# Editing an antibody against a Methanobacteriales protein

The target is a dinitrogenase iron-molybdenum cofactor biosynthesis domain-containing protein from Methanobacteriales.

Target sequence: MKICIPVTEERGMDSEVSEHFGKTPLFAFYDDEINELEIIKIGGRHSGGGLTPAEIAVNSDADILICANIGSKAINLLRTHGVDVLMGARGTVAETLNMLKRGELTGATNPCKGRH

Starting antibody Fv, numbered sequentially along its heavy (H:) and light (L:) chains, with unprefixed residues reserved for the target: VH: QVQLLESGGKLVKPGGSLRLSCAASGFTKKPKISIWIRQAPGKGLEWISYITKFSTFIIYADSLMGRFTISRDNAKNSLYLQMNSLRTEDTAVYYCARWGLGIDLETGNLTFYNHWGQGTLVTVSS VL: DIVMTQSPLSLPVTPGEPASISCRSSQSAVDDDDLLFLEWYLQKPGQSPQLLIYLLSNRHSGVPDRFSGSGSGTDFTLKISRVEAEDAGVYYCMQRLEGYATFGGGTKVEIK

This is the structural model for those sequences.
Amino acid sequence: MKICIPVTEERGMDSEVSEHFGKTPLFAFYDDEINELEIIKIGGRHSGGGLTPAEIAVNSDADILICANIGSKAINLLRTHGVDVLMGARGTVAETLNMLKRGELTGATNPCKGRH
Amino acid sequence: QVQLLESGGKLVKPGGSLRLSCAASGFTKKPKISIWIRQAPGKGLEWISYITKFSTFIIYADSLMGRFTISRDNAKNSLYLQMNSLRTEDTAVYYCARWGLGIDLETGNLTFYNHWGQGTLVTVSS
Amino acid sequence: DIVMTQSPLSLPVTPGEPASISCRSSQSAVDDDDLLFLEWYLQKPGQSPQLLIYLLSNRHSGVPDRFSGSGSGTDFTLKISRVEAEDAGVYYCMQRLEGYATFGGGTKVEIK
Repeated sequence: MKICIPVTEERGMDSEVSEHFGKTPLFAFYDDEINELEIIKIGGRHSGGGLTPAEIAVNSDADILICANIGSKAINLLRTHGVDVLMGARGTVAETLNMLKRGELTGATNPCKGRH
Repeated sequence: QVQLLESGGKLVKPGGSLRLSCAASGFTKKPKISIWIRQAPGKGLEWISYITKFSTFIIYADSLMGRFTISRDNAKNSLYLQMNSLRTEDTAVYYCARWGLGIDLETGNLTFYNHWGQGTLVTVSS
Repeated sequence: DIVMTQSPLSLPVTPGEPASISCRSSQSAVDDDDLLFLEWYLQKPGQSPQLLIYLLSNRHSGVPDRFSGSGSGTDFTLKISRVEAEDAGVYYCMQRLEGYATFGGGTKVEIK
């Protein structure tokens, strides 16, 4: 499983999770099959002509995005392109991966499951 | 070689139930969306439902009125459609598909995965 | 719900001539984003649909450069610069927005 986590710093597993998906150019990509972590700085600003964070996640090899919070437009874009999303992450990348293992993360509340 | 194979299509009476299966082979880990689409004889394509790889998002077309349920088994690399309360207007070829957009982070190359099965015919008739 | 309306419903074409297929959505695309999740498919007789164009204007792998997609707002167009016999079939536009996929009604391209 390849996991994408928005972060505020480049400190490997100790990197802090960003409070909001759209507020950072830094993304941790973790592959749980080979136990490898890479942190990537994405150069484009939303208004500056590069891809948005949501577009980067859609275009990435990530299977799932784990974040603290995410806006409804971004979550709909990710889901439309098959990126699974979990919310409620806090602390570091390591702590977030432990929350995932313990089932402490939540799926997004909208749109309607089984309805639109 | 990537392949999707639908199965389980047959003749069923109105009000009946049927479960369709879609087996996938030859995929790497890239495609993220699994989809059911149908086509009534002589008609256009109609989207039915889709499910994300880890099932955090599932959605259905309003026209189904809660009669169908999509599911997947990642260990078997399989997609399912449980169809209940079947009506004559559900007569169609049912396709499974897998879609996804990927980027190779080392090269920046984009890959768009768009694969369809051959379809399985469901006939709902007295 | 978003409705995708295609025109014409049938398009007879002489080989070597251009063809143009229109697709109109009932609602504007989401926001001012540069990415429009609009796709074009060709379904040849007896076959599953095949992708021609994704993200409004990008040709899928192996699609000839005679195919081009364009549009903005609610109006989208597929153009074939010089139609060949192998281009016969039914063309569908499709929009993927907010977790939905909505197909147009189809345009049958026939070779005279």

All structures and outcomes here are computed predictions, and real binding may differ.

## H:phenylalanine 54 to leucine, H:isoleucine 58 to tyrosine

What do these edits do to the predicted strength of the complex? They weaken it. CDR-H2 loses one aromatic ring and gains another, but neither the starting design nor this variant is placed reliably on the target, so contacts cannot say why.

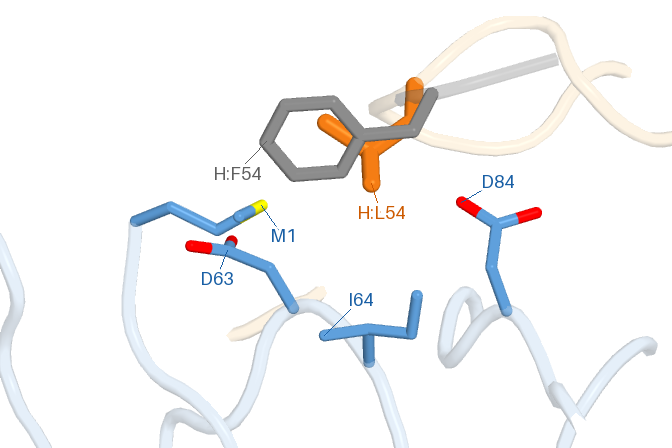
H:Phe54 to leucine with Met1, Asp63, Ile64 and Asp84; close-ups show old side chains gray, new ones orange and target residues blue. The close-ups each come from a single predicted structure, whose polar contacts are dashed; some don't hold up in repeat predictions, and the text doesn't count them.

## H:isoleucine 33 to glutamine, H:threonine 56 to valine, H:isoleucine 59 to glutamine

Will the target be bound less tightly after these edits? Yes, the model expects so. Two hydrophobic side chains turn polar and a CDR-H2 hydroxyl disappears, with the docking still uncertain. The starting design remains the parent.

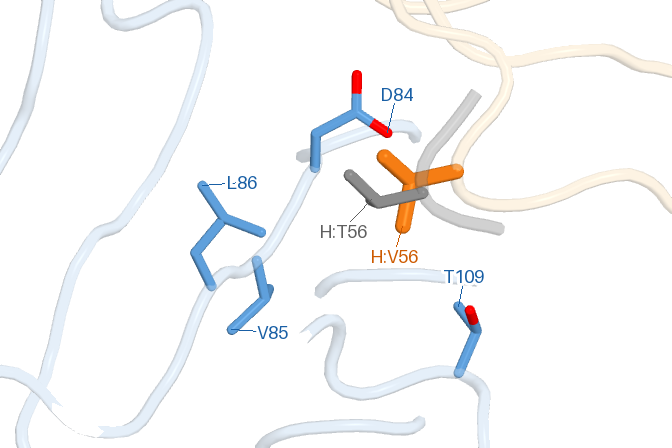
H:Thr56 to valine with Asp84, Val85, Leu86 and Thr109.

## H:tyrosine 50 to threonine, H:phenylalanine 57 to isoleucine, H:isoleucine 58 to methionine, H:leucine 101 to methionine

Is this variant an upgrade over the parent for binding? No, it's a predicted downgrade. CDR-H2 gives up two rings, and flexible methionines enter CDR-H2 and CDR-H3. No dependable interface emerges to explain the decline.

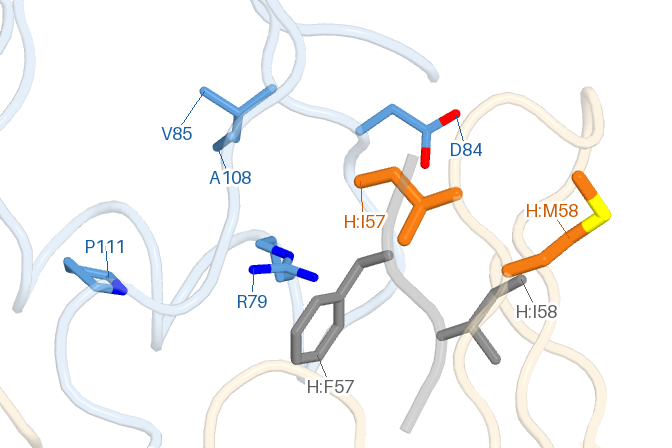
H:Phe57 to isoleucine and H:Ile58 to methionine with Arg79, Asp84, Val85, Ala108 and Pro111.

## H:lysine 53 to arginine, L:leucine 36 to arginine

What's your verdict on this pair: a help, a hindrance, or neither for binding? A hindrance, as modelled. The CDR-H2 edit keeps its positive charge and the CDR-L1 edit adds one, but their partners, if any, remain unknown.

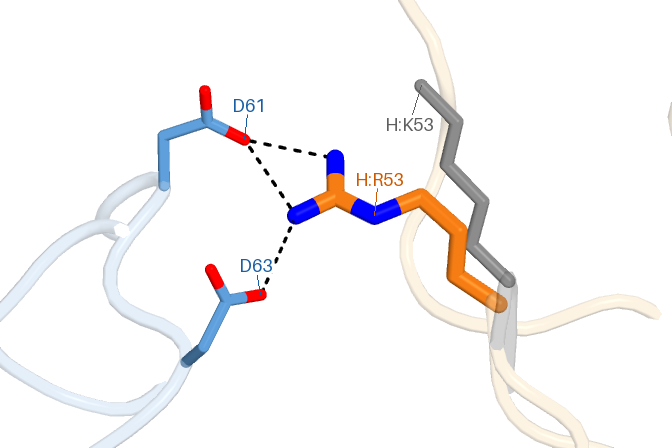
H:Lys53 to arginine with Asp61 and Asp63, the old binder overlaid on the new pose.

## H:lysine 53 to arginine, L:tyrosine 100 to arginine

What happens to the computed strength of the complex if the second arginine goes into CDR-L3? It falls below the parent's. A ring is traded for a charge, and the antibody's placement is too doubtful to supply a reason.

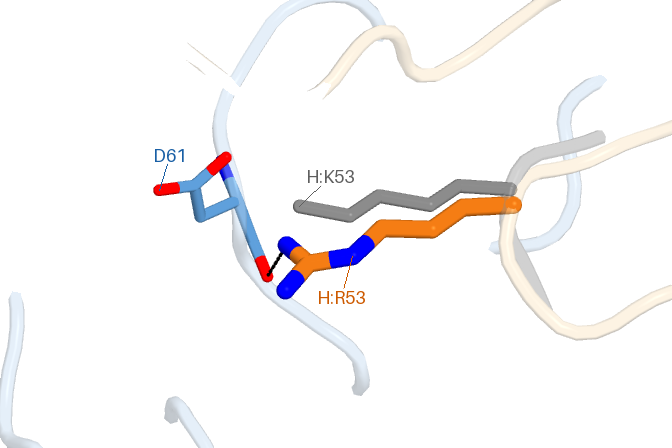
H:Lys53 to arginine with Asp61, the old binder overlaid on the new pose.

## H:isoleucine 58 to asparagine, L:aspartate 31 to alanine, L:leucine 35 to alanine, L:phenylalanine 37 to tyrosine

Will this variant hold the target less tightly? Yes, by prediction. CDR-L1 loses a charge and some bulk while gaining a hydroxyl, and CDR-H2 becomes more polar. There are no trustworthy contacts to compare.

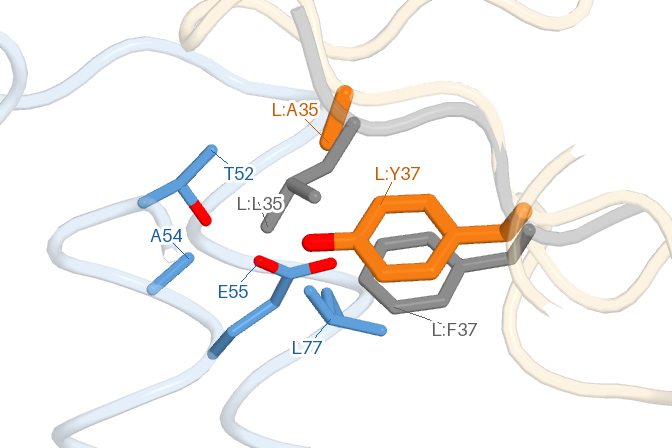
L:Phe37 to tyrosine and L:Leu35 to alanine with Thr52, Ala54, Glu55 and Leu77, the old binder overlaid on the new pose.

## H:threonine 52 to aspartate, H:serine 55 to arginine, H:glycine 102 to phenylalanine, L:phenylalanine 37 to leucine

Do these edits upgrade the parent's binding? No, the computed result is a downgrade. Opposite charges enter CDR-H2, CDR-H3 gains a ring and CDR-L1 loses one. With the docking unresolved, no single edit can be blamed.

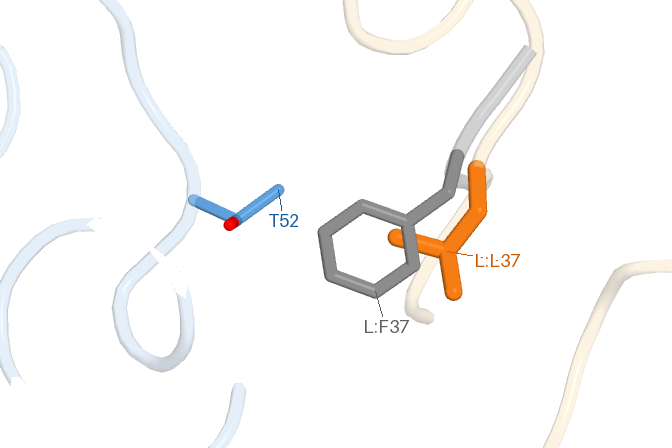
L:Phe37 to leucine with Thr52, the old binder overlaid on the new pose.

## H:lysine 53 to arginine, L:leucine 35 to aspartate

Would you call this pair a help to binding, a hindrance, or neither? An expected hindrance. Another acid joins the already acidic CDR-L1, but no reliable orientation shows what it faces.

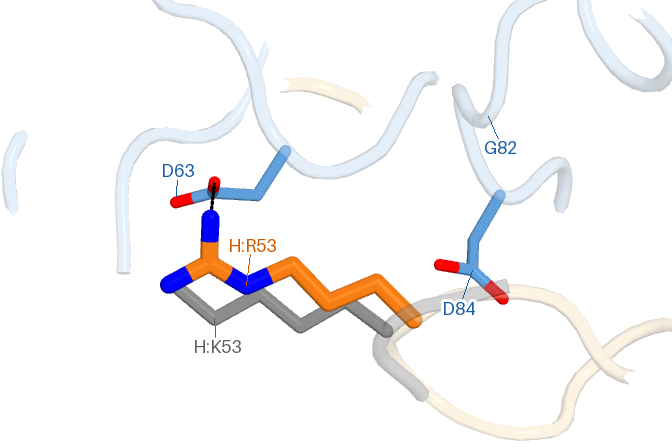
H:Lys53 to arginine with Asp63, Gly82 and Asp84.

## H:tyrosine 50 to leucine, H:isoleucine 58 to valine, L:aspartate 31 to histidine

What do these edits do to the modelled strength of the complex? Nothing notable. Neither the smaller CDR-H2 side chains nor the CDR-L1 histidine touches the target consistently, and the parent stays.

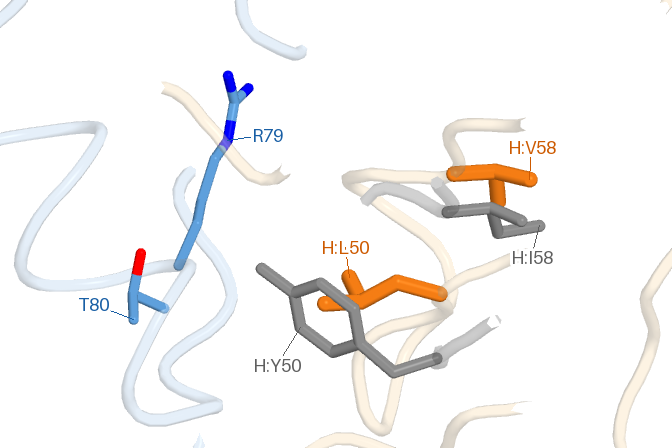
H:Ile58 to valine and H:Tyr50 to leucine with Arg79 and Thr80.

## H:isoleucine 33 to threonine, H:lysine 53 to arginine, L:leucine 35 to lysine, L:glutamate 98 to threonine

Will the target be held less tightly now? Yes, that is the prediction. The light chain grows more positive and CDR-H1 more polar, without a credible interface to explain the result. Every variant carrying H:Arg53 has lost ground, though it has always had company.

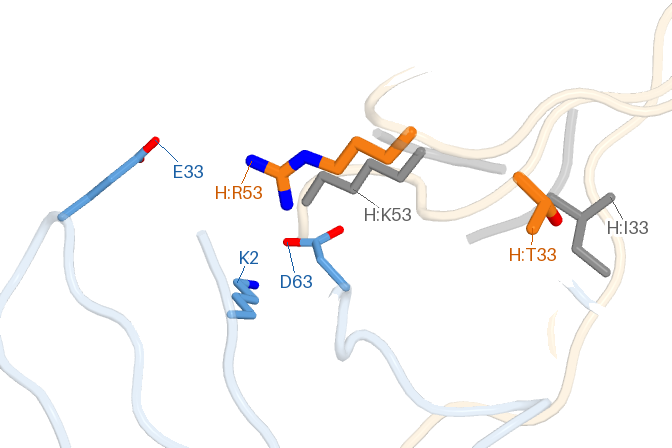
H:Lys53 to arginine and H:Ile33 to threonine with Lys2, Glu33 and Asp63, the old binder overlaid on the new pose.

## H:lysine 32 to arginine, H:isoleucine 33 to valine, H:phenylalanine 54 to tyrosine, H:leucine 105 to glutamate

Is this set an upgrade for binding? Yes, a large predicted upgrade, and it becomes the parent.

Where the docking was uncertain, definite contacts appear. In CDR-H1, H:Arg32 hydrogen-bonds to the backbone of Val58, Ser60 and Ala62 and rests against Gly82 and Val83. Arginine's guanidinium group can reach several carbonyls at once, which plausibly suits this spot where a helix ends.

In CDR-H2, H:Tyr54 lies against Met1, Asp63 and Asp84, with a backbone hydrogen bond to Asp84. H:Val33 only grazes Gly82, and H:Glu105 has no lasting contact. The arginine and tyrosine look like the main contributors, but neither is tested alone.

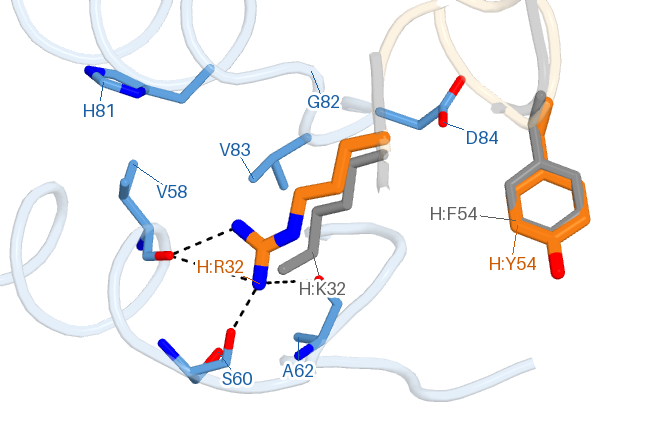
H:Lys32 to arginine and H:Phe54 to tyrosine with Val58, Ser60, Ala62, His81, Gly82, Val83 and Asp84.

## H:phenylalanine 57 to arginine, H:glycine 102 to phenylalanine, L:leucine 97 to phenylalanine

And your verdict here: help, hindrance, or neither? A help to predicted binding, so these edits carry forward.

Two CDR3 positions that lacked stable contacts now offer broad rings to helical asparagines: H:Phe102 meets Asn59, and L:Phe97 meets Asn76. H:Arg57 keeps the phenylalanine's contact with Arg79 and adds Asp84, though it brings two positive charges close together.

The antibody also shifts. H:Val33 reaches His81, while H:Ile103 gains Glu55 and a backbone hydrogen bond to Asn59. H:Thr52 loses its hydrogen bond to Asp84, and H:Lys53 its salt bridge to Asp63. The added packing may outweigh those costs.

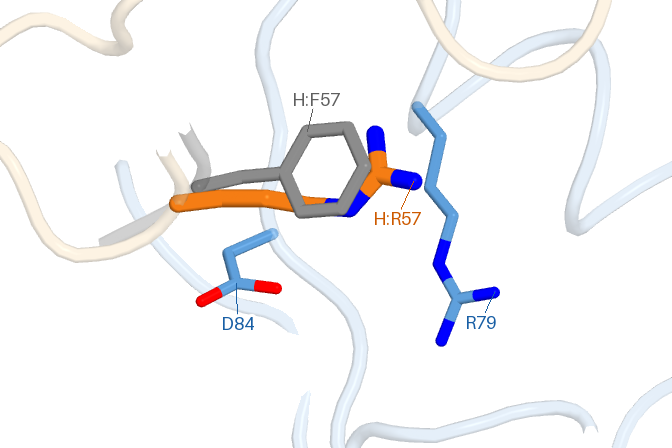
H:Phe57 to arginine with Arg79 and Asp84, the old binder overlaid on the new pose.

## H:arginine 57 to asparagine, H:leucine 101 to valine, H:isoleucine 103 to serine, L:tyrosine 100 to arginine

What does this combination do to the complex's expected strength? It weakens it greatly, and the parent is kept.

H:Leu101 sits against Val58 and His81, whereas the shorter valine just brushes Val58. H:Ile103 covers Leu51, Glu55 and Asn59, and serine keeps none of that. H:Asn57 removes the like-charge pairing but scarcely reaches Asp84, and L:Arg100, replacing a tyrosine with no regular partner, merely skims Cys112.

As the antibody moves, L:Glu98 loses its salt bridge to Arg79. H:Lys53 regains Asp63 and H:Leu110 finds Asn59, apparently too little to repay the lost CDR-H3 packing.

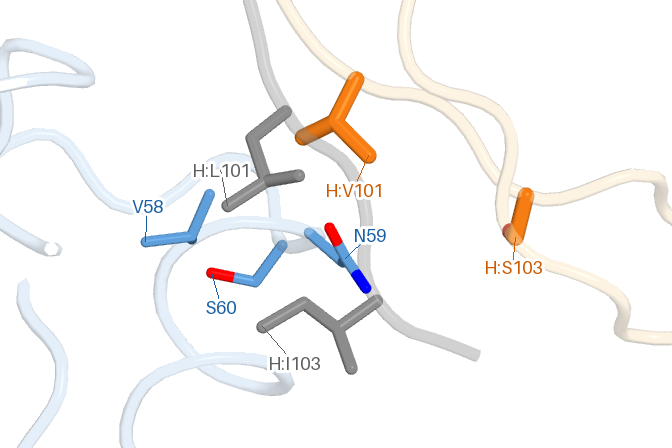
H:Ile103 to serine and H:Leu101 to valine with Val58, Asn59 and Ser60, the old binder overlaid on the new pose.

## H:threonine 56 to tyrosine, L:arginine 96 to lysine

Will the target be bound less tightly after this pair? No, more tightly in the model, making this the new parent.

In CDR-H2, H:Thr56 touches and hydrogen-bonds to Asp84. Tyrosine spreads across Met1, Ile64, Asp84, Leu86, Leu100, Ala108 and Lys113, a largely hydrophobic pocket that seems to suit a big ring. Its backbone also pairs with that of Thr109 and Asn110. Nearby, H:Ser55 gains a backbone hydrogen bond to Asn110 and H:Thr52 recovers its bond to Asp84, though H:Arg57 stops packing there.

In CDR-L3, L:Lys96 still touches Thr80 but lacks the arginine's hydrogen bond to its backbone. Tyrosine is therefore the likelier source of the gain, although the edits are not separated.

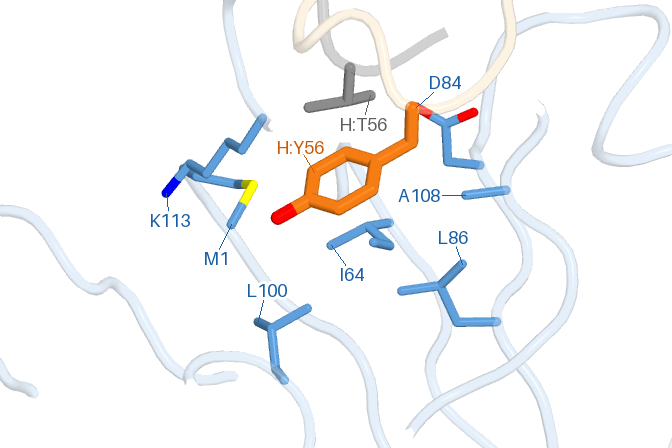
H:Thr56 to tyrosine with Met1, Ile64, Asp84, Leu86, Leu100, Ala108 and Lys113.

## H:serine 55 to asparagine, H:leucine 101 to phenylalanine, L:phenylalanine 37 to tryptophan

Are these larger side chains an upgrade for binding? No, a predicted downgrade, so the parent stands.

H:Phe101 keeps the leucine's partners and adds Leu77 and a backbone hydrogen bond to His81. But L:Trp37 retains only Leu77 and Thr80, giving up Asn76 and His81, and H:Asn55 trades serine's backbone bond to Asn110 for glancing contacts.

Elsewhere, H:Arg32 gains His81 and H:Ile103 gains Val58, while H:Tyr56 loses Lys113, H:Ile58 loses Asn110 and H:Phe112 loses His81. Two bigger rings may crowd the same helix, though any of the edits could be responsible.

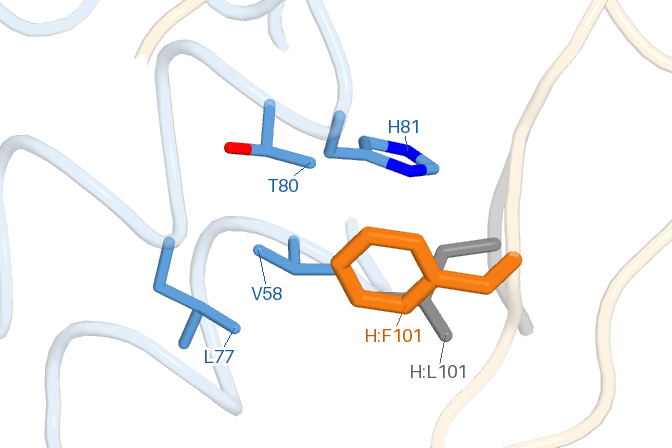
H:Leu101 to phenylalanine with Val58, Leu77, Thr80 and His81.

## What this target wants from a binder

The best design carries H:Arg32, H:Val33, H:Tyr54, H:Tyr56, H:Arg57, H:Phe102, H:Glu105, L:Lys96 and L:Phe97. It is predicted to bind far better than the start, through a confidently modelled interface.

Final sequence: VH: QVQLLESGGKLVKPGGSLRLSCAASGFTKKPRVSIWIRQAPGKGLEWISYITKYSYRIIYADSLMGRFTISRDNAKNSLYLQMNSLRTEDTAVYYCARWGLFIDEETGNLTFYNHWGQGTLVTVSS VL: DIVMTQSPLSLPVTPGEPASISCRSSQSAVDDDDLLFLEWYLQKPGQSPQLLIYLLSNRHSGVPDRFSGSGSGTDFTLKISRVEAEDAGVYYCMQKFEGYATFGGGTKVEIK

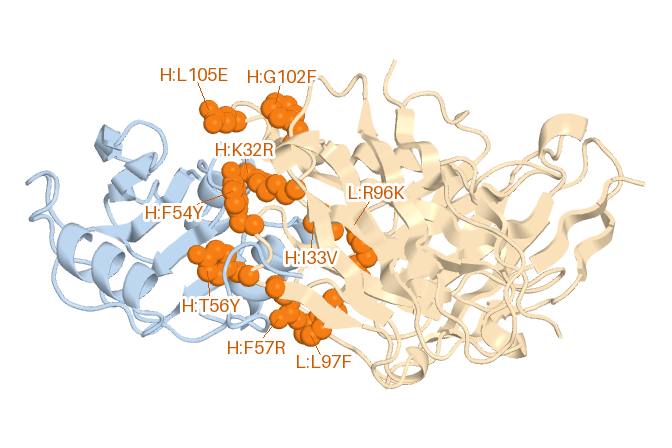
The whole final complex, with the target pale blue, the binder pale orange and side chains that differ from the start as orange spheres.

The predictions favor H:Arg32 as a hydrogen-bond donor to the backbone around Val58 to Ala62, H:Tyr54 against Met1 and Asp63, and a large aromatic at H:56 in the pocket lined by Ile64, Leu86 and Leu100. The CDR-H2 backbone pairs with Thr109 and Asn110.

Over the helices, they favor branched hydrophobic side chains at H:101 and H:103, phenylalanines at L:37 and L:97, and an acid at L:98 to meet Arg79.

They disfavor the combinations that shrink H:101 and H:103, or enlarge H:55, H:101 and L:37 together. Since edits always came in groups, each single-position preference remains an inference.